User: The target is bacterial holo-[acyl-carrier-protein] synthase.

Target sequence: MIFGIGTDIVRVGRMQEDLDRFGDRFSERILTSGELLDFRKNANKANFLARRFAAKEATVKAMGTGFRDGIQLHDIEVTHDAQGKPILAFHGRAQEFLQAKNIAVAHISLADEKDHAVAFVTLETN

Starting minibinder: QNLGGYSKEELLDIAWQIYLMVRMKSDSPLSIEEIQEAVIRRFSEKTGISEEEVREFLYRYFFR

The two are predicted to dock like this:
Amino acid sequence: MIFGIGTDIVRVGRMQEDLDRFGDRFSERILTSGELLDFRKNANKANFLARRFAAKEATVKAMGTGFRDGIQLHDIEVTHDAQGKPILAFHGRAQEFLQAKNIAVAHISLADEKDHAVAFVTLETN
Amino acid sequence: QNLGGYSKEELLDIAWQIYLMVRMKSDSPLSIEEIQEAVIRRFSEKTGISEEEVREFLYRYFFR
């Protein structure tokens, strides 16, 4: 059963502006330590941030919560399978929320153009 | 340095939370000045610290 869906669109230029203004303080506020390892290897920093921000925002929209009640950007992590497909990992309060709602499966799809990144997330109960 | 009963670290954490929320809520581009003003207003509302004091703190330590 579908619990919820969420979509978000992020302008890459906004990520570039914030990265220029705040430097590492900005990327570290958004990305988990695991995601930071991938970020440091990626040549397209602003695009990377736009995809991750869109993914996390789409996720909390699908949850119906936003970033409230202790649910934080670091609670939602984008990892990849062996084929490079993005998958979601959950930590902290977001993980607790999923368990309390019996949400067993999360699906994510990411797309981007030069100027924008888009994320689409669906959450399923058992 | 404390302001309004908060440590500097606490104030900066609040600033980040509000800044990112303002960035996420805009369906149309806001100028940097519009974003900064929205952050100042929301920060003042959340903390009870005057907008004048919030502005001085954020421009000194956050917006730079």

Reply: All structures and binding effects here are computed predictions, not measurements.

User: Binder Y61 grazes target R25. How does Y61N compare with the starting baseline in affinity?

Reply: Predicted affinity closely matches the baseline, which stays. N61 makes a backbone hydrogen bond to target R25, and the ring seems dispensable.

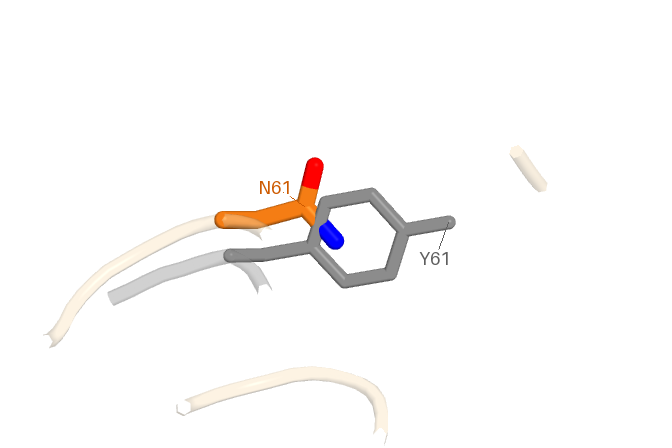
Y61N, old side chain gray and new orange, with no target residue (blue elsewhere) close enough to draw. Throughout, dashed lines are the polar contacts of just the one model drawn; the text follows the consensus of the predictions, so the two can differ.

User: Binder M24 rests against target F53. True or false: M24N binds less tightly.

Reply: False; predicted binding is roughly equal, so M24 stays. N24 still meets target F53 and hydrogen-bonds to E57, perhaps offsetting lost hydrophobic surface.

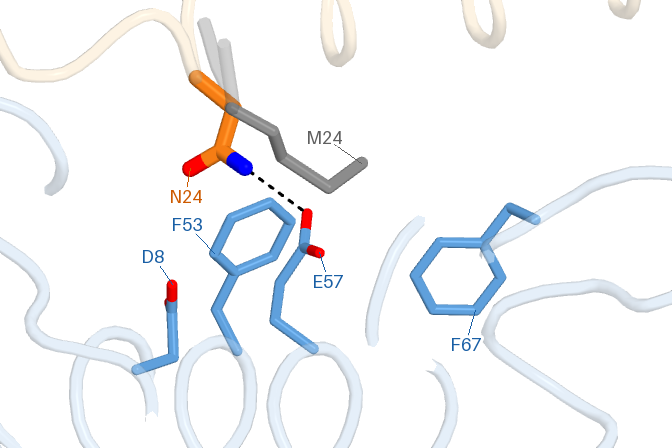
M24N with target D8, F53, E57 and F67.

User: Binder L12 has no steady contact, R23 pairs with target E17 and D18 near R14, and binder F62 touches target F22. Is L12E+R23H+F62I beneficial, detrimental or neutral?

Reply: Strongly beneficial in the predictions, making it the baseline. E12 forms a salt bridge with target R29, and I62 a backbone hydrogen bond with target R25. H23 hydrogen-bonds to both target acids and lies against R14, plausibly relieving repulsion between arginines. No substitution is isolated here.

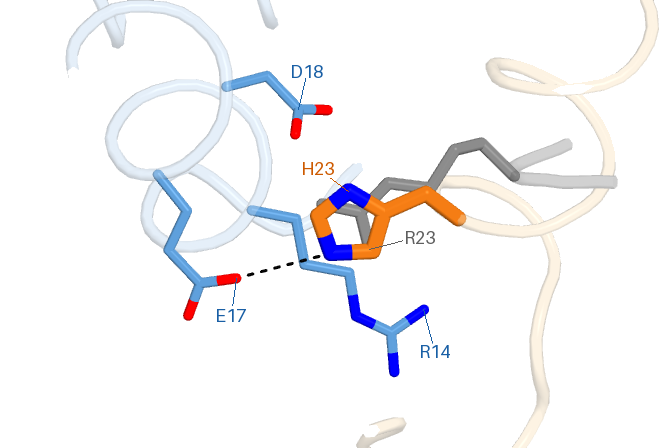
R23H with target R14, E17 and D18.

User: Binder Y19 contacts target D18 and F22, L20 meets target F26, I30 and F53, and K25 pairs with target D8. What does Y19R+L20M+K25R do to engagement?

Reply: Much weaker engagement is expected. M20 adds target L73 and binder R25 adds target E57. R19 pairs with target D18 but approaches R21, so repulsion may contribute.

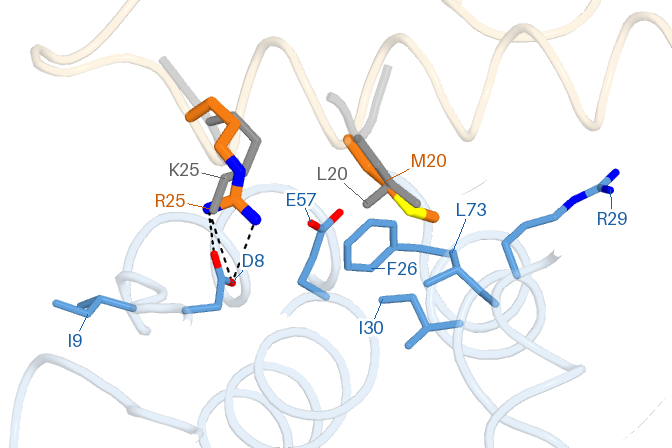
L20M+K25R with target D8, F26, I30, E57 and L73.

User: Binder H23 hydrogen-bonds to target R14, E17 and D18. Which binds more tightly, H23D or the baseline?

Reply: The baseline, by a wide predicted margin. D23 gains a salt bridge with target R14, but its charge probably repels neighboring D18.

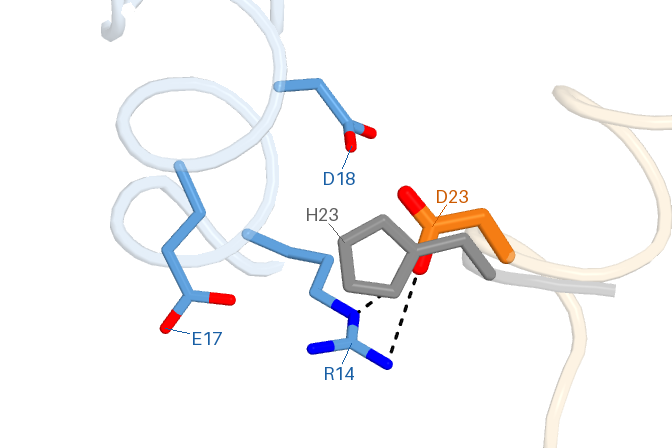
H23D with target R14, E17 and D18.

User: Binder E12 pairs with target R29, while H23 sits among target R14, E17 and D18. Would E12L+H23R be a gain or a loss?

Reply: A large predicted loss. L12 gives up the salt bridge, and R23 pairs with the acids but brings positive charge beside target R14. I62 remains, so it seems insufficient to explain the earlier gain.

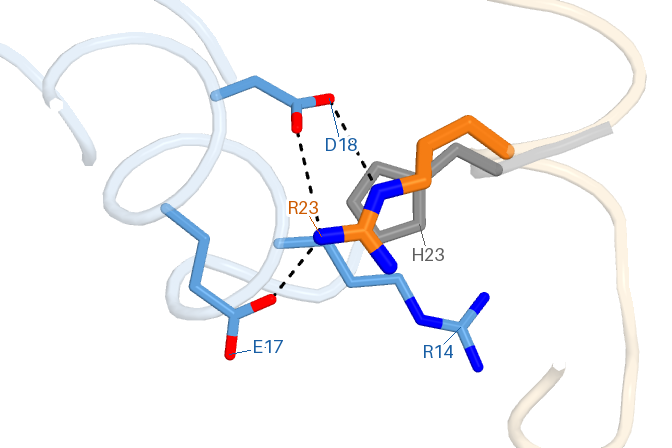
H23R with target R14, E17 and D18.

User: Binder M24 nestles against target R14, M15 and F53. How does M24Y compare in affinity?

Reply: It is predicted to fall far short. Y24 adds target V10, F26 and D18, but hydrogen bonds from binder H23 to target E17 and binder S26 to target R14 disappear. The ring may displace its neighbors.

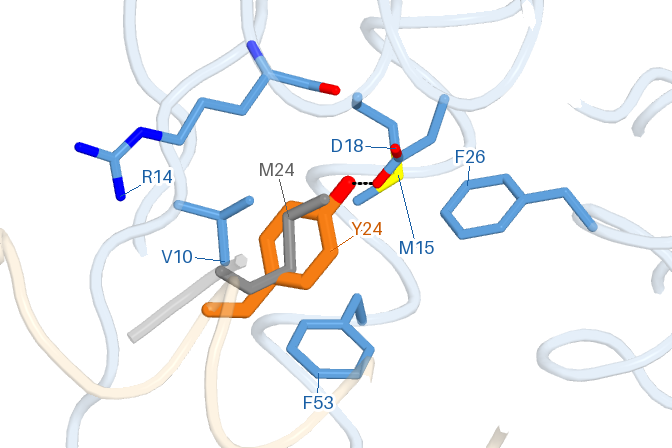
M24Y with target V10, R14, M15, D18, F26 and F53.

User: Binder W16 touches target F22 and R29, L20 the hydrophobic patch around target F53, and H23 the two acids. True or false: W16Y+L20F+H23E binds less tightly.

Reply: True, predicted binding is far weaker. This design cannot be placed reliably on the target, so contacts offer no explanation, although H23D also disfavors an acid at 23.

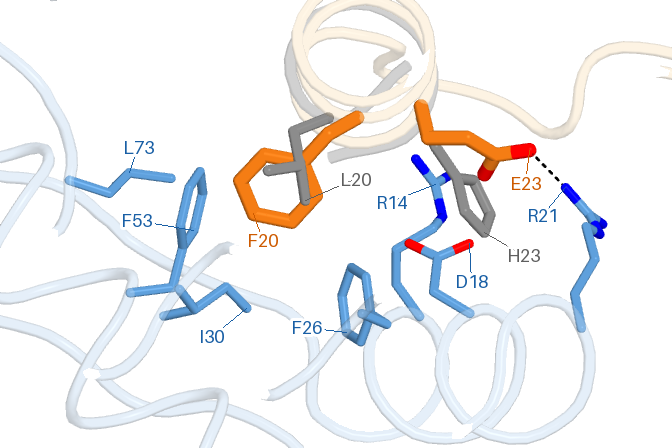
L20F+H23E with target R14, D18, F26, I30 and F53.

User: Binder S28 and I62 make backbone hydrogen bonds to target R14 and R25, respectively, and F63 brushes target F22. Is S28E+I62E+F63V beneficial, detrimental or neutral?

Reply: Detrimental, as modelled. E28 keeps its bond, but E62 and V63 lack steady contacts and binder Y61 releases target R25, suggesting a loosened binder C-terminus.

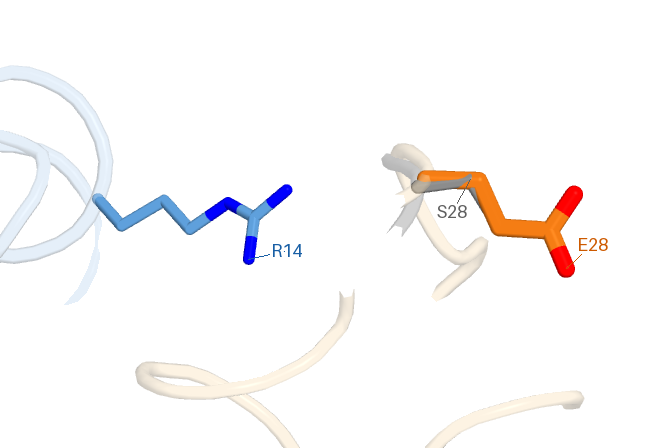
S28E with target R14.

User: Binder D27 only skims target R14. What does D27S do to engagement?

Reply: Essentially no change is expected, so D27 stays. S27 is just as peripheral, which probably explains why.

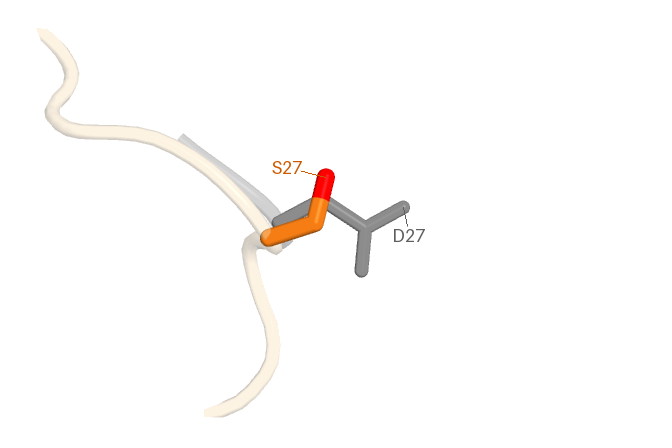
D27S, with no target residue near enough to show.

User: Binder D13 pairs with target R29, Q17 touches target F67, and P29 grazes target R14. Which binds more tightly, D13W+Q17W+P29A or the baseline?

Reply: The predictions strongly favor the baseline. W13 meets target Q72, W17 retains target F67, and A29 has no steady partner. Losing the salt bridge may be costly.

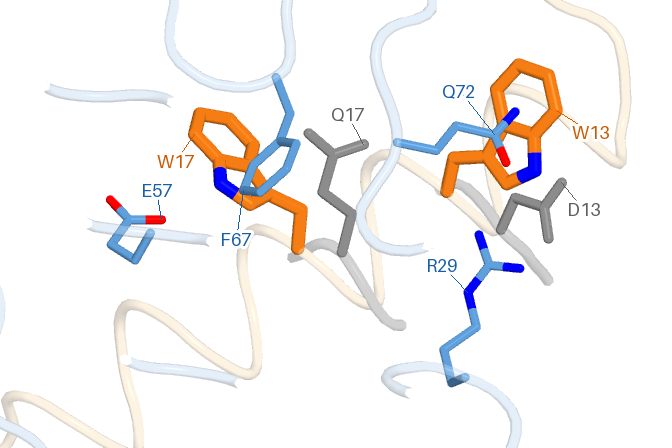
D13W+Q17W with target R29, E57, F67 and Q72.

User: Binder W16 lies against target F22 and R29, and R64 sits near target R25. Would W16L+R64M be a gain or a loss?

Reply: A large computed loss, although M64 removes a like-charge encounter. L16 keeps both partners but probably covers them less fully, and binder Y19 loses its hydrogen bond to target D18.

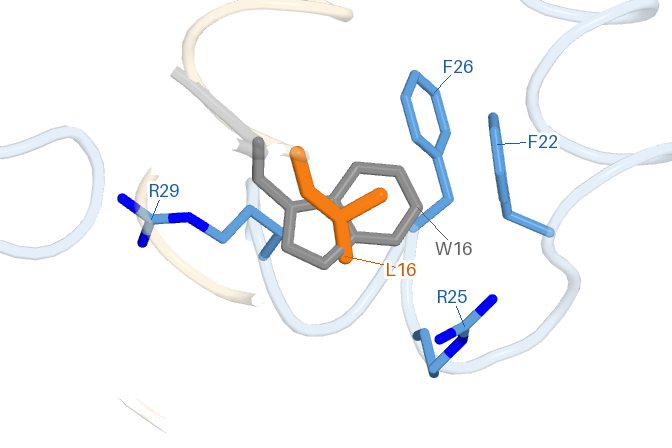
W16L with target F22, R25, F26 and R29.

User: Binder Q36, on the second helix, has no lasting target contact. How does Q36D compare in affinity?

Reply: It is predicted to outperform the baseline, and replaces it. D36 forms a salt bridge with target R21, apparently outweighing the loss of binder E12's bridge to target R29.

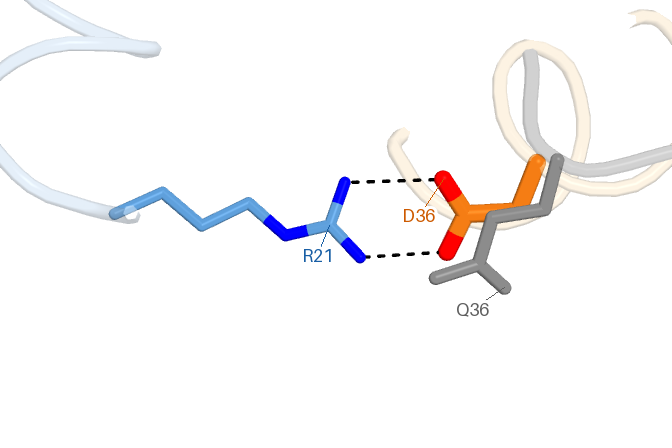
Q36D with target R21.

User: Binder D13 pairs with target R29, Y19 hydrogen-bonds to target D18, and M24 touches target R14, M15 and F53. True or false: D13Y+Y19F+M24Y binds less tightly.

Reply: True, by a large predicted margin. Y13 trades the salt bridge for packing, F19 loses the hydrogen bond, and Y24 bonds to target D18 instead. M24Y is unfavorable alone and could explain much of this.

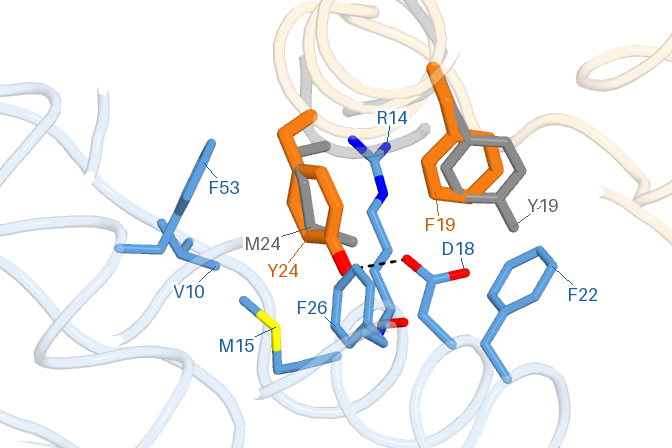
Y19F+M24Y with target R14, M15, D18, F22 and F53.

User: Binder K25 pairs with target D8, while S26 and Y61 make backbone hydrogen bonds to target R14 and R25, respectively. Is K25R+S26W+Y61D beneficial, detrimental or neutral?

Reply: Highly detrimental, as computed. D61 keeps its bond, but binder R25 has no steady partner and W26 shifts to target I9, R11 and H116. Binder H23 also loses contacts, suggesting a disturbance at the end of the first helix.

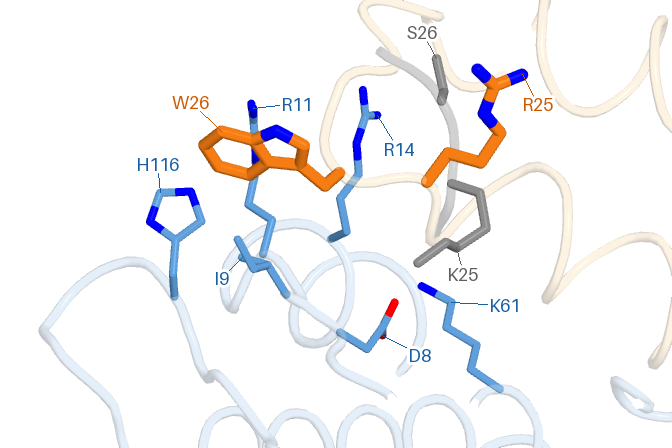
K25R+S26W with target D8, I9, R11, R14 and H116.

User: Binder L20 meets target F26, I30 and F53, D36 pairs with target R21, and I62 bonds to target R25. What does L20F+D36N+I62V do to engagement?

Reply: Much weaker engagement is predicted. V62 keeps the backbone bond, N36 reduces the salt bridge to a hydrogen bond, and F20 adds target R29 and L73. Lost charge, crowding or both could be responsible.

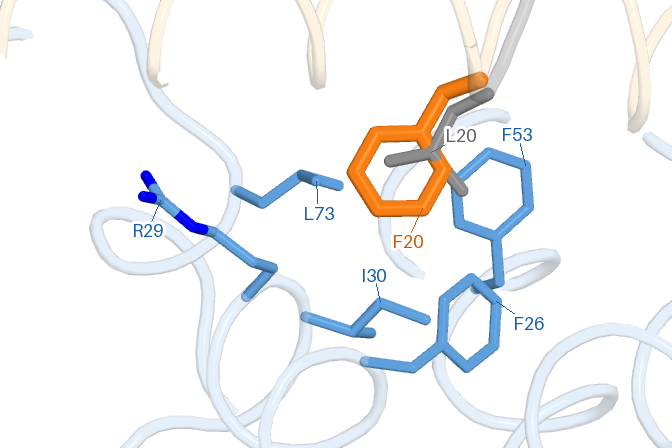
L20F with target F26, R29, I30, F53 and L73.

User: Binder D27 grazes target R14, I32 brushes target R21, and R64 lies against target R25. Which binds more tightly, D27W+I32Y+R64E or the baseline?

Reply: The baseline, according to the predictions. Y32 rests on target R21 and hydrogen-bonds to E17's backbone, while binder W27 and E64 make little contact. These contacts do not clearly explain the decline.

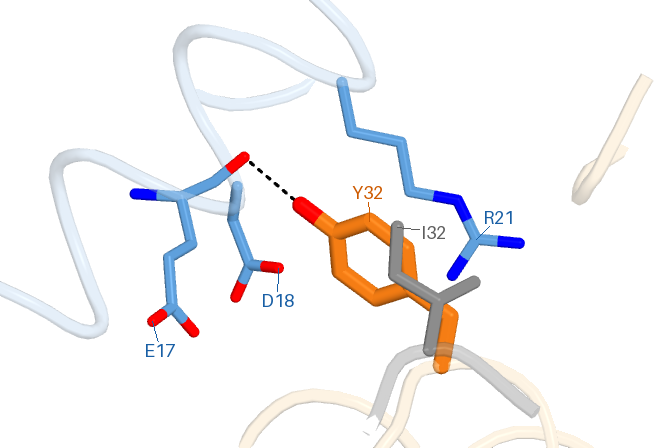
I32Y with target E17, D18 and R21.

User: Binder L20 touches target F26, I30 and F53, and S28 makes a backbone hydrogen bond to target R14. Would L20I+S28R be a gain or a loss?

Reply: A predicted gain, and both substitutions are kept. R28 preserves the bond, and I20 sits against target F53 and L73. Binder M21, M24 and K25 gain contacts with target F67, R14 and E57, respectively. The helix may seat better, though neither substitution can take sole credit.

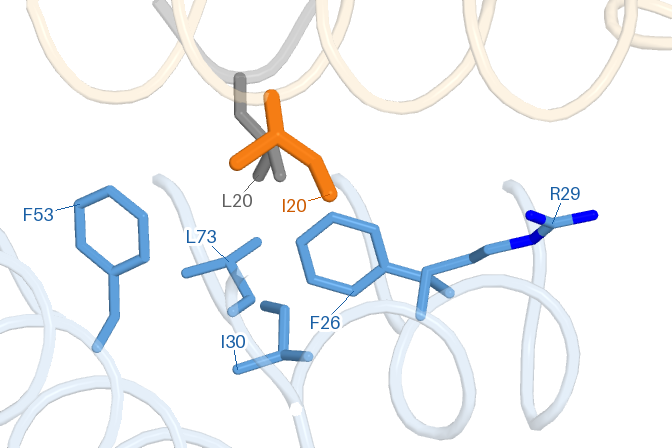
L20I with target F26, R29, I30, F53 and L73.

User: Which design is best overall?

Reply: The one carrying L12E+L20I+R23H+S28R+Q36D+F62I, predicted to bind far better than the start, with a confidently modelled interface.

Its sequence: QNLGGYSKEELEDIAWQIYIMVHMKSDRPLSIEEIDEAVIRRFSEKTGISEEEVREFLYRYIFR

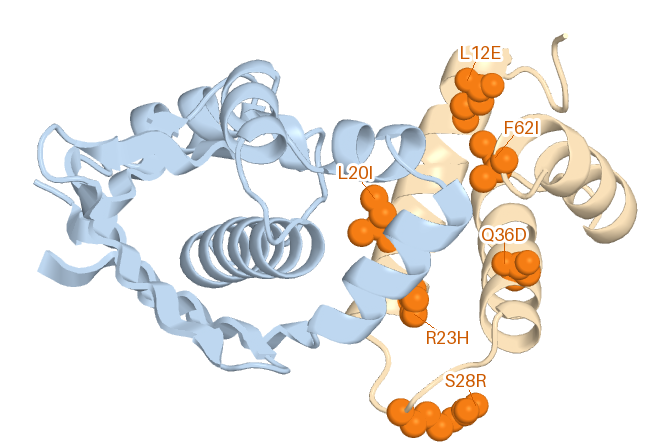
The final complex, target pale blue and binder pale orange, with substituted side chains as orange spheres.

User: What does this target want from a binder?

Reply: The predictions favor a first helix with a large aromatic, W16, against target F22, R25, F26 and R29, and medium-sized hydrophobic residues, I20, M21 and M24, around target F53. Asparagine at 24 is also tolerated in the starting design.

Around that core, they favor hydrogen-bonding side chains, Y19 and H23, facing target D18, with H23 also reaching target E17 and R14. Binder D13, K25 and D36 supply charges opposite to target R29, E57 and R21. Backbone hydrogen bonds link binder positions 26 and 28 to target R14, and 61 and 62 to target R25.

They disfavor aspartate at 23 and tyrosine at 24. Less certainly, because the substitutions come in combinations, they disfavor arginine at 19 or 23, a smaller residue at 16, bulky rings at 20 or 26, and removing the acids at 13 or 36.